A single lysine stands out at this site. It is a positive charge at the edge of a surface made mostly of greasy side chains, so a binder has to satisfy two kinds of chemistry at once. The target is a Costars domain-containing protein from a eukaryote, and the binder is a nanobody. Both chains are numbered sequentially from their first residue.

Target sequence: MNDDTVTHEISLLVTAMKRMADPQPDGTYKTTFIKIFKDEVLEQQLESLVGTMKAAKKRGIIDFQGQMLLQGAHDNVEVTLKKP

Starting nanobody: QVQLVESGGGLVQAGDSLRLSCAASGRTLSGYNAGWFRQALGKEREFVAVILASGDEIYYTDSVKGRFTISRDNAKNTVYLQMNSLKPEDTAVYYCARLVDSIVVGRNDPDGDNYWGQGTQVTVSS

Computed backbone of the complex, before any changes:
């Protein structure tokens, strides 16, 4: 994916996370990996969920603990949408 | 370029054991996470076992815990999967992977950086 496409898909991820996640007092949003992975709207919108999440983490837009999110083992790991 | 070749598959009966091997060439497995995934006919590829580069953290899917053991031998550039107490439900093509991505799902990862082997068939009859 090029940068314009990646930026657009990150915006879709952000929108979906604000929809599904619990807003926090500090302005962040928190959800779980499995909620993101199973979201049917994102599935239809994104070319690559993995690529979009990797880019969003690299850009500091989302964060999660640990070295990796492995579907099955890490379904309940919290994913945070950070403040701008 | 890395090439991963799985071996050790076959037809066995329920309760039997098999040991799968994954030999890497072209590039080292040392320093990378590695794993075994499987795909049954008509299903999506699912994670079976993952061993981190350090060797200190190992993950298993729930259905194989206590029966399967993943290990690595960096000197031989090889990853193993010891499969004990096999069940018909374990029937699948088993794939070895060198894992670069911090987010790992089954198939359909067009922007992923992981390397996959060609697979070895394991068939467990009842």
């Amino acid at each position: 994916m090029n940068d314009d496409t990646v930026t657009h898909e990150i915006s879709l991820l952000v929108t979906a996370m604000k929809r599904m996640a619990d807003p926090q007092p500090d302005g962040t949003y928190k959800t779980t990996f499995i909620k993101i992975f199973k979201d049917e709207v994102l599935e239809q919108q994104l070319e690559s969920l993995v690529g979009t999440m990797k880019a969003a983490k690299k850009r500091g837009i989302i964060d999660f603990q640990g070295q990796m999110l492995l579907q099955g083992a890490h379904d309940n790991v919290e994913v945070t949408l950070k403040k701008p | 370029q890395v090439q991963l070749v799985e071996s050790g598959g076959g037809l066995v009966q329920a309760g039997d054991s098999l040991r799968l091997s994954c030999a890497a060439s072209g590039r080292t497995l040392s320093g990378y996470n590695a794993g075994w995934f499987r795909q049954a006919l008509g299903k999506e590829r699912e994670f079976v076992a993952v061993i981190l580069a350090s060797g200190d953290e190992i993950y298993y899917t729930d259905s194989v815990k206590g029966r399967f053991t993943i290990s690595r031998d960096n000197a031989k550039n090889t990853v193993y999967l010891q499969m004990n107490s096999l069940k018909p439900e374990d029937t699948a093509v088993y794939y070895c992977a060198r894992l670069v991505d911090s987010i790992v799902v089954g198939r359909n990862d067009p922007d992923g950086d992981n390397y996959w082997g060609q697979g070895t068939q394991v068939t467990v009859s009842s």

Every structure and outcome here is computed; none has been measured in the lab.

The lysine is target K54. Around it lie target F33, F37, V50 and M53 on helices, and a loop running from F64 through H74. The nanobody's long CDR3 covers most of this. Its I103 sits among F33, V50, M53, F64 and L69, its V105 rests on F37 and V50, and its D101 and D113 form salt bridges with K54. Backbone hydrogen bonds tie S102, V104 and G106 to the target loop at L69 and Q71. From the framework and CDR2, binder F47, V50 and Y59 cover L70 and its neighbors. This design is the first template.

### Trial 1: D111H + D113R

Both mutations fall late in CDR3. In the template, D111 lies against target M1 and S48, while D113 holds a salt bridge with K54. The change swaps two acids for a histidine and an arginine.

The pair is predicted to impair binding, and the template stays. The model settles on no reliable pose, so any new contacts are unknown. A likely factor is charge: arginine would repel K54 where aspartate attracted it.

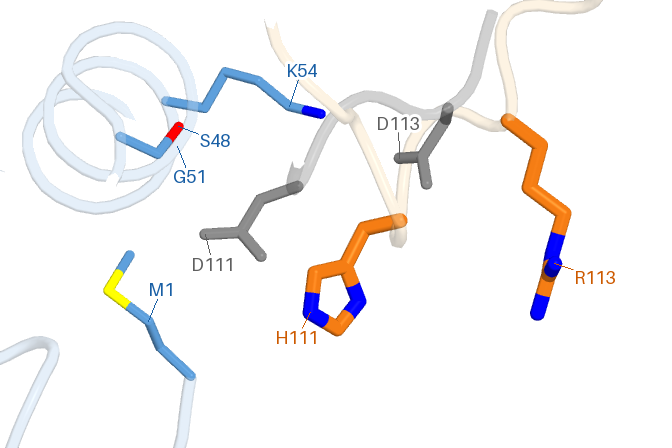
D111H + D113R laid onto the template's pose, near target M1, S48, G51 and K54, with old side chains gray, new ones orange and target residues blue. Throughout, dashed lines are the polar contacts of just the one model drawn; the discussion ignores those that don't recur across predictions.

### Trial 2: S102I + D111I

S102 sits in the middle of CDR3 and shares a backbone-to-backbone hydrogen bond with target L69. D111 touches M1 and S48. Both polar residues become isoleucine, which is bulky and greasy.

The variant comes out behind in the prediction, so the template is unchanged. Its placement is too uncertain to read contacts from. Isoleucine gives D111 no way to keep a polar partnership with S48, which may be part of the cost.

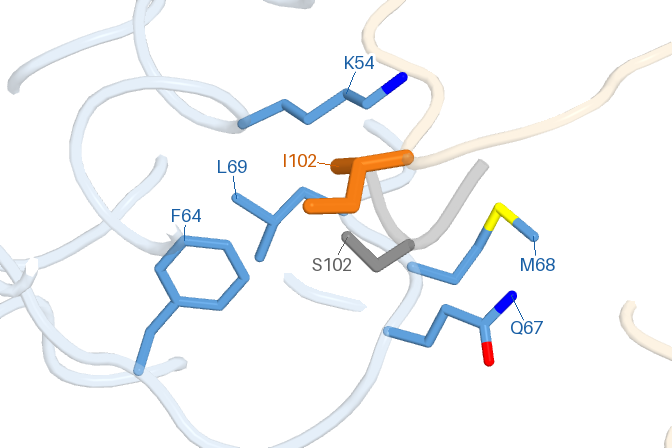
S102I beside target K54, F64, Q67, M68 and L69.

### Trial 3: V104I + D111S

V104 is a central anchor: its backbone bonds to the backbones of target L69 and Q71, and its side chain lies on L70. Isoleucine makes that side chain slightly larger. At D111, serine stays polar but loses the charge.

The predicted effect is negative, and neither mutation is kept. With no dependable pose, the contacts cannot say which change matters more. One possibility is that the space around V104 has little room for extra bulk.

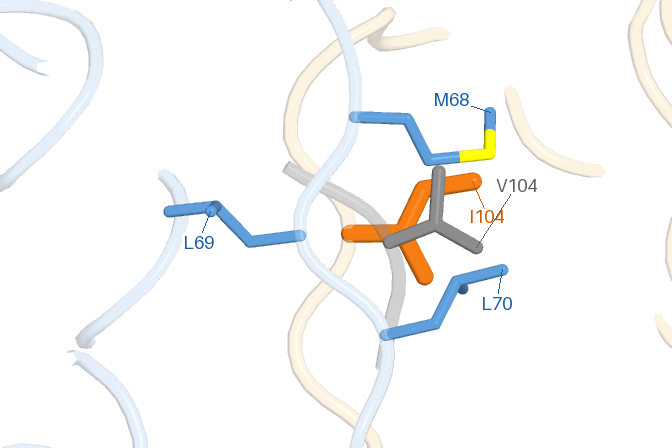
V104I against target M68, L69 and L70.

### Trial 4: L52V + D109G

L52, in CDR2, only grazes target Q67 and M68, and valine shortens it. D109, in CDR3, leans on target V50, and glycine removes its side chain entirely.

In silico, the double mutant underperforms the template, which carries on. No trustworthy arrangement emerges for it. Both mutations trim side chains, so lost contact area is a plausible reason, though the two losses cannot be separated.

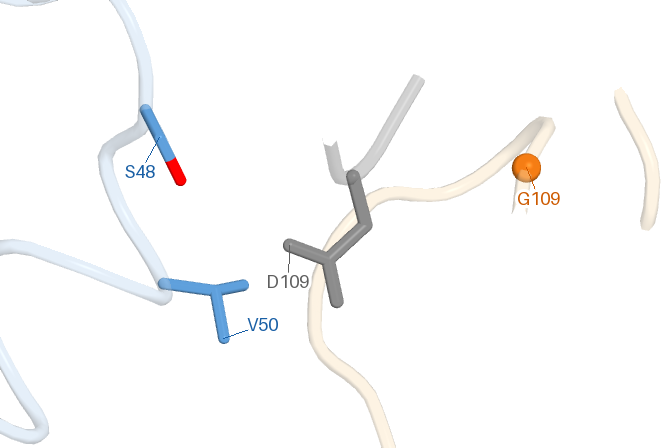
D109G laid onto the template's pose, near target S48 and V50.

### Trial 5: D101S + D113Q

This trial removes both acids facing K54. D101 packs along the lysine and pairs with its charge; D113 forms a second salt bridge. Serine and glutamine are polar but neutral.

The modelled interface deteriorates, and both aspartates stay in the template. The variant's pose is not well defined. The likely reason is simple: neutral side chains cannot form salt bridges with lysine, so the site's most prominent charge is left without its partners.

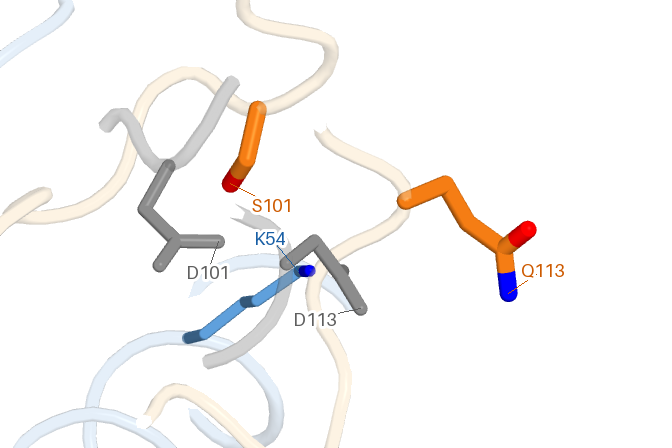
D101S + D113Q around target K54.

### Trial 6: L99I + V104I

L99 is near the start of CDR3 and makes only marginal contact with target M68. V104 carries the backbone bonds to L69 and Q71 and covers L70. Both become isoleucine, so the greasy character is kept and only shape changes.

Again the prediction places the variant behind, and the template holds. Its binding mode is unresolved, and the contacts offer no firm explanation. Since polarity hardly changes, side-chain shape is the likelier issue.

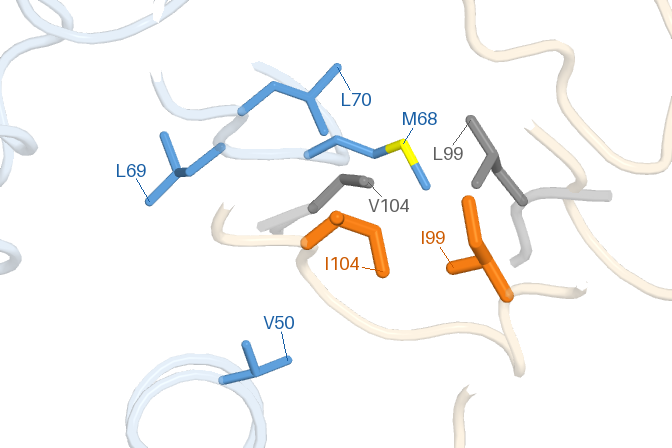
V104I + L99I near target V50, M68, L69 and L70.

### Trial 7: V105Y + D111S

V105 sits against target F37 and V50, in the greasy part of the site. Tyrosine brings an aromatic ring, much more bulk and a hydroxyl group. D111S again removes the acid that touches M1 and S48.

Binding is predicted to weaken, and V105 and D111 both remain. The model gives no firm position for the new tyrosine. It may be too large for the space valine occupies, but D111S changed at the same time and could share the blame.

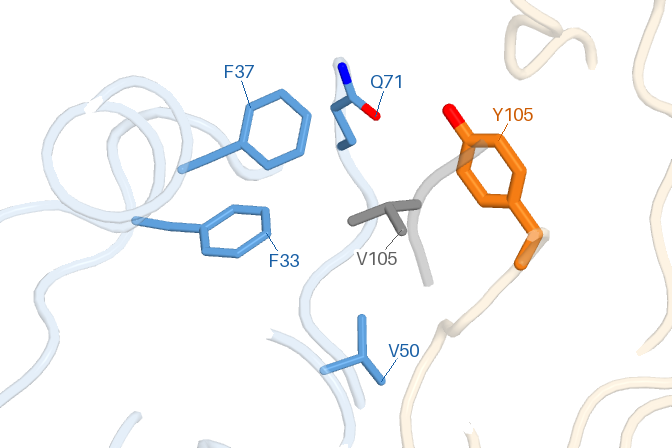
V105Y laid onto the template's pose, near target F33, F37, V50 and Q71.

### Trial 8: I103T + D109S

I103 is the binder's most buried-looking greasy contact, touching target F33, V50, M53, F64 and L69. Threonine is smaller and partly polar. D109, which rests on V50, becomes a shorter, uncharged serine.

The variant ranks below the template in the prediction and is dropped. No stable picture of its interface is available. A polar hydroxyl among so many greasy neighbors is a likely penalty, with the D109 change adding an unknown share.

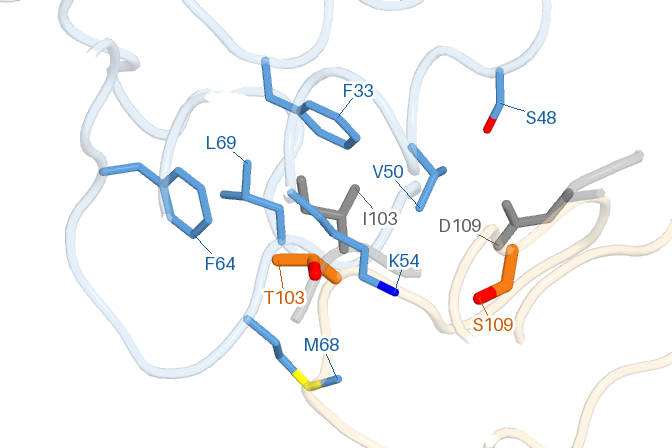
I103T + D109S laid onto the template's pose, near target F33, S48, V50, K54, F64, M68 and L69.

### Trial 9: D109S + P110R

D109S returns with a new partner. P110, next along CDR3, just brushes target E47 and S48. Arginine replaces its compact, rigid ring with a long, positively charged chain.

The predicted effect is negative, so D109 and P110 are retained. On charge alone, arginine near E47 might look attractive, yet the prediction shows no benefit. The pose is too unsure to explain why.

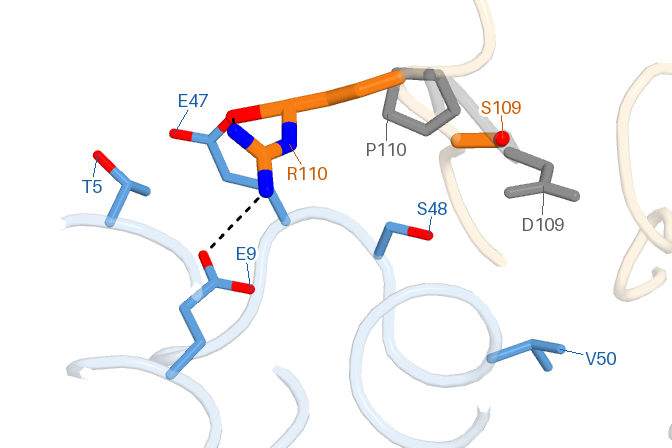
D109S + P110R near target T5, E9, E47, S48 and V50.

### Trial 10: S102L + D109Y

S102 is the residue whose backbone pairs with that of L69, and here it gains a large greasy side chain. D109, against target V50, becomes an aromatic tyrosine.

This combination also comes out behind, leaving the template as it was. Its contacts cannot be assigned with confidence. Leucine at 102 resembles the earlier isoleucine in size and greasiness, and it may be a poor fit for the same reason, but the tyrosine cannot be ruled out as the cause.

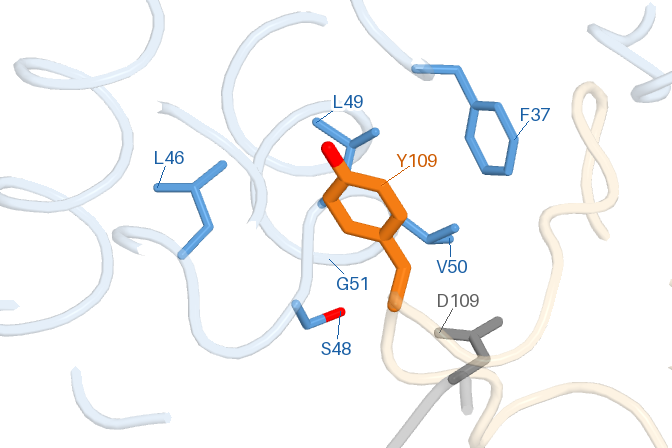
D109Y laid onto the template's pose, near target F37, L46, S48, L49, V50 and G51.

### Trial 11: G106L + D109W

G106 has no side chain; its backbone bonds to target Q71. Leucine adds a greasy group there. At D109, which lies on target V50, tryptophan replaces a small acid with the largest aromatic side chain.

The modelled interface improves by a large margin, and both mutations enter the template. L106 keeps the backbone bond to Q71 and now covers that residue as well. W109 makes no lasting target contact, so its role is unclear. Elsewhere, binder L52 reaches Q67, Y59 reaches M68 and V105 reaches F33. The added surface from L106 probably helps, but the pair was never split.

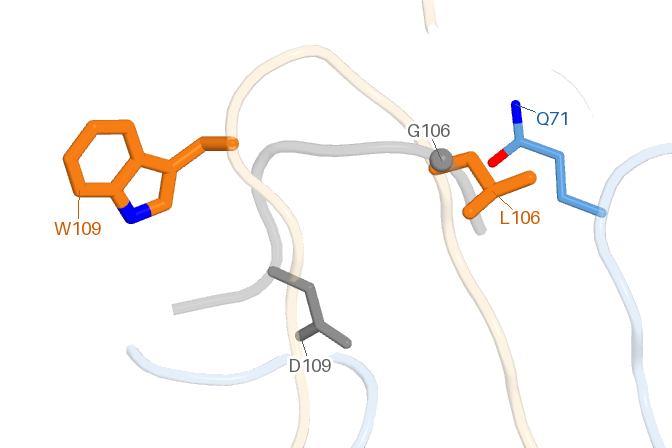
G106L + D109W near target Q71, with the old binder laid onto the new pose.

### Trial 12: V50T + L106Q

Binder V50, in CDR2, sits on target L70. Threonine is similar in size but more polar. L106, newly in the template, covers Q71 while its backbone bonds there; glutamine swaps its greasy chain for a polar one.

The pair is predicted to impair binding severely, and the template keeps V50 and L106. No credible pose is found. Both mutations add polarity where a greasy side chain was in contact, a reasonable though unproven cause.

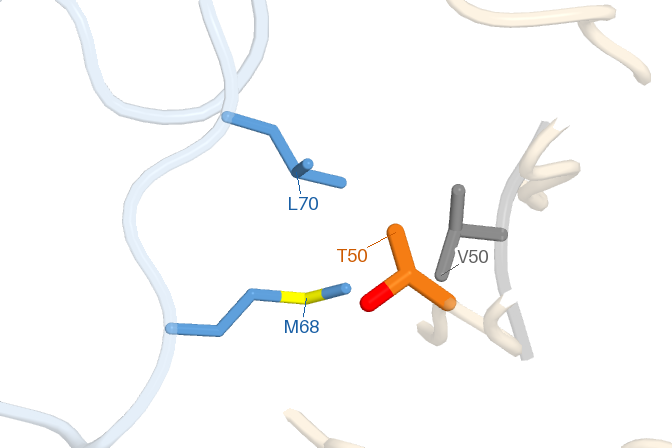
V50T near target M68 and L70.

### Trial 13: Y59D + R107S

Y59, in CDR2, spreads over target M68, L70 and H74. Aspartate is small and charged. In CDR3, R107 forms a salt bridge with target E43, and its side chain hydrogen-bonds to the backbone of F37. Serine is too short and neutral to replace that charge pairing.

The prediction turns sharply against this variant, and both residues are restored. Its pose is undefined. Putting a charge over M68 and L70 while removing E43's partner plausibly hurts on two fronts.

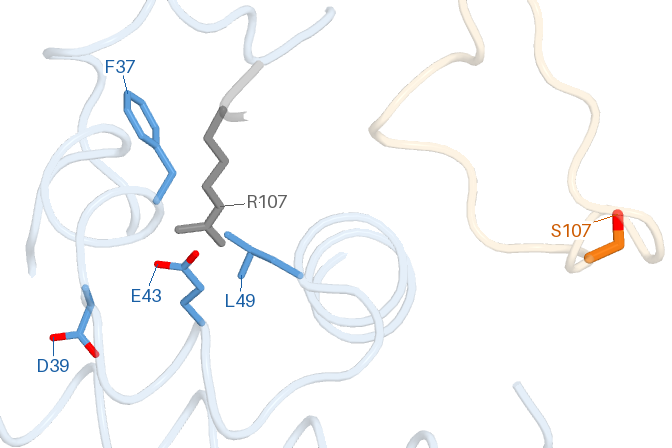
R107S laid onto the template's pose, near target F37, D39, E43 and L49.

### Trial 14: S102N + D56T

D56, in CDR2, scarcely meets target Q67. S102 holds its backbone bond to L69, and asparagine gives it a longer polar side chain.

The result is essentially level with the template, which is not replaced. N102 keeps the backbone bond and gains contact with M68, while T56 has no lasting contact. Asparagine's polar character may make it easier to accommodate than the greasy residues tried at 102, but its extra contact brings no predicted gain.

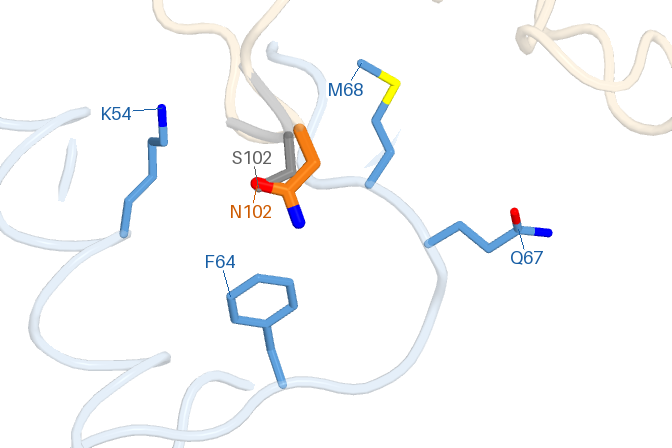
S102N near target K54, F64, Q67 and M68.

### Trial 15: L52Q + D113S

In the current template, L52 lies against target Q67, and D113 has only a light touch on K54. Glutamine makes the first position polar; serine removes the acid at the second.

Binding is predicted to suffer, and neither mutation is kept. Q52 only skims Q67, and S113 has no steady partner. Binder V50 picks up M68, but this does not compensate. Loss of the negative charge near K54 is a likely contributor.

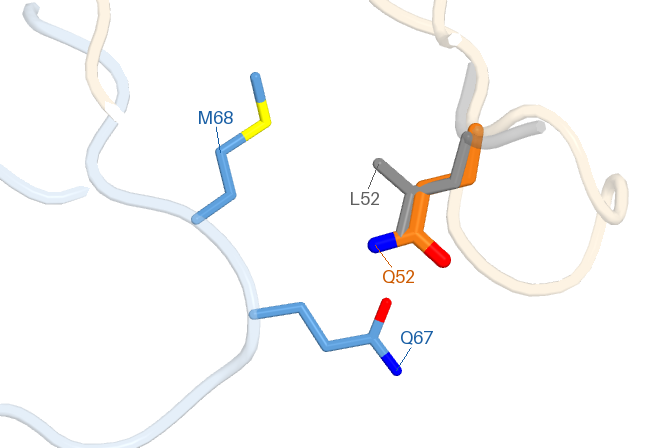
L52Q near target Q67 and M68.

### Trial 16: W109A + D111S

W109 still has no steady target contact, and alanine removes nearly all of its side chain. D111 now hydrogen-bonds to S48 and rests on target V50; serine is shorter and uncharged.

The variant falls far behind in the prediction, so W109 and D111 stay. S111 loses the bond to S48 and barely reaches V50, which may explain part of the drop. A109 touches nothing steadily, just like W109, so contacts alone cannot show what the tryptophan contributes.

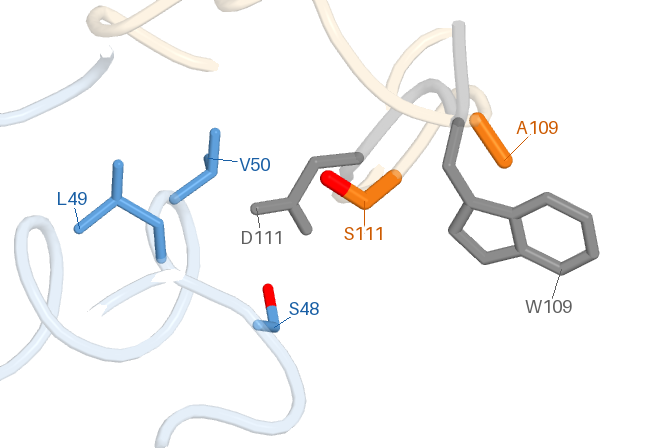
D111S + W109A near target S48, L49 and V50.

### Trial 17: Y59L + V105I

Y59 covers target M68, L70 and H74, and leucine trades its aromatic ring for a smaller greasy chain. V105 sits among F33, F37 and V50, and isoleucine adds a little greasy bulk.

The double mutant outperforms the template in silico, and both mutations are adopted. I105 keeps its predecessor's neighbors and adds L49, a likely benefit. L59 makes only faint contact with L70, A73 and H74, and L52 loses its hold on Q67. The gain cannot be assigned to one mutation alone.

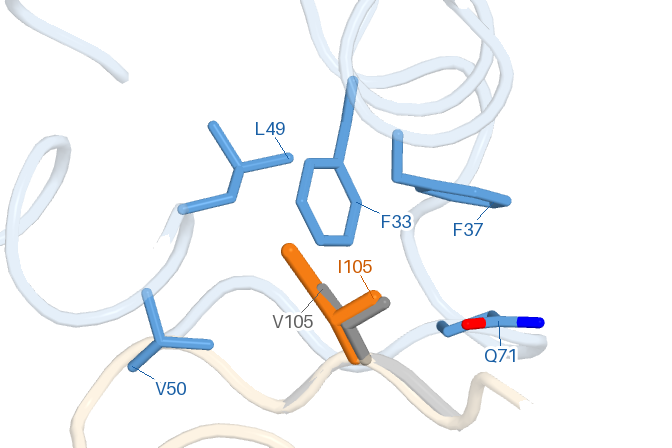
V105I near target F33, F37, L49, V50 and Q71.

### The final design

The best design carries Y59L, V105I, G106L and D109W, and is predicted to bind far better than the starting nanobody.

Final nanobody: QVQLVESGGGLVQAGDSLRLSCAASGRTLSGYNAGWFRQALGKEREFVAVILASGDEILYTDSVKGRFTISRDNAKNTVYLQMNSLKPEDTAVYYCARLVDSIVILRNWPDGDNYWGQGTQVTVSS

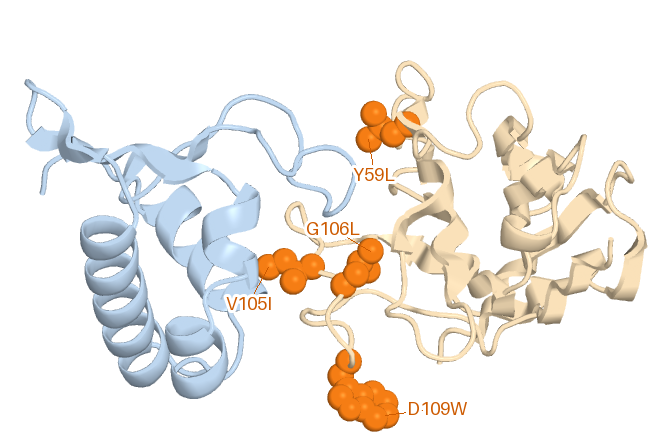
The whole final complex, with the target pale blue, the binder pale orange and the changed side chains as orange spheres.

### What this target wants from a binder

The predictions favor a greasy CDR3 core flanked by acids. Position 103 should stay large and greasy, amid F33, V50, M53, F64 and L69. Position 105 also suits a greasy side chain: isoleucine appears in a winning pair, tyrosine in a losing one. Position 104 is best left as valine, since isoleucine fell short with two different partners.

Facing K54, aspartate is favored at 101 and 113; neutral replacements came out behind, as did arginine at 113. Aspartate is also favored at 111, where the final model shows it bonding to S48 and to the backbones of L49 and V50. Histidine, isoleucine and serine all lost there, though always alongside another mutation.

Position 102 tolerates small polar residues better than large greasy ones. At 106, leucine looks useful over Q71 and glutamine does not. Tryptophan is the best residue tried at 109, for reasons the contacts do not reveal. Over L70, valine at 50 and a greasy residue at 59 look safest, while aspartate at 59 is best avoided. Because every trial changed two positions, these remain leanings to test one mutation at a time.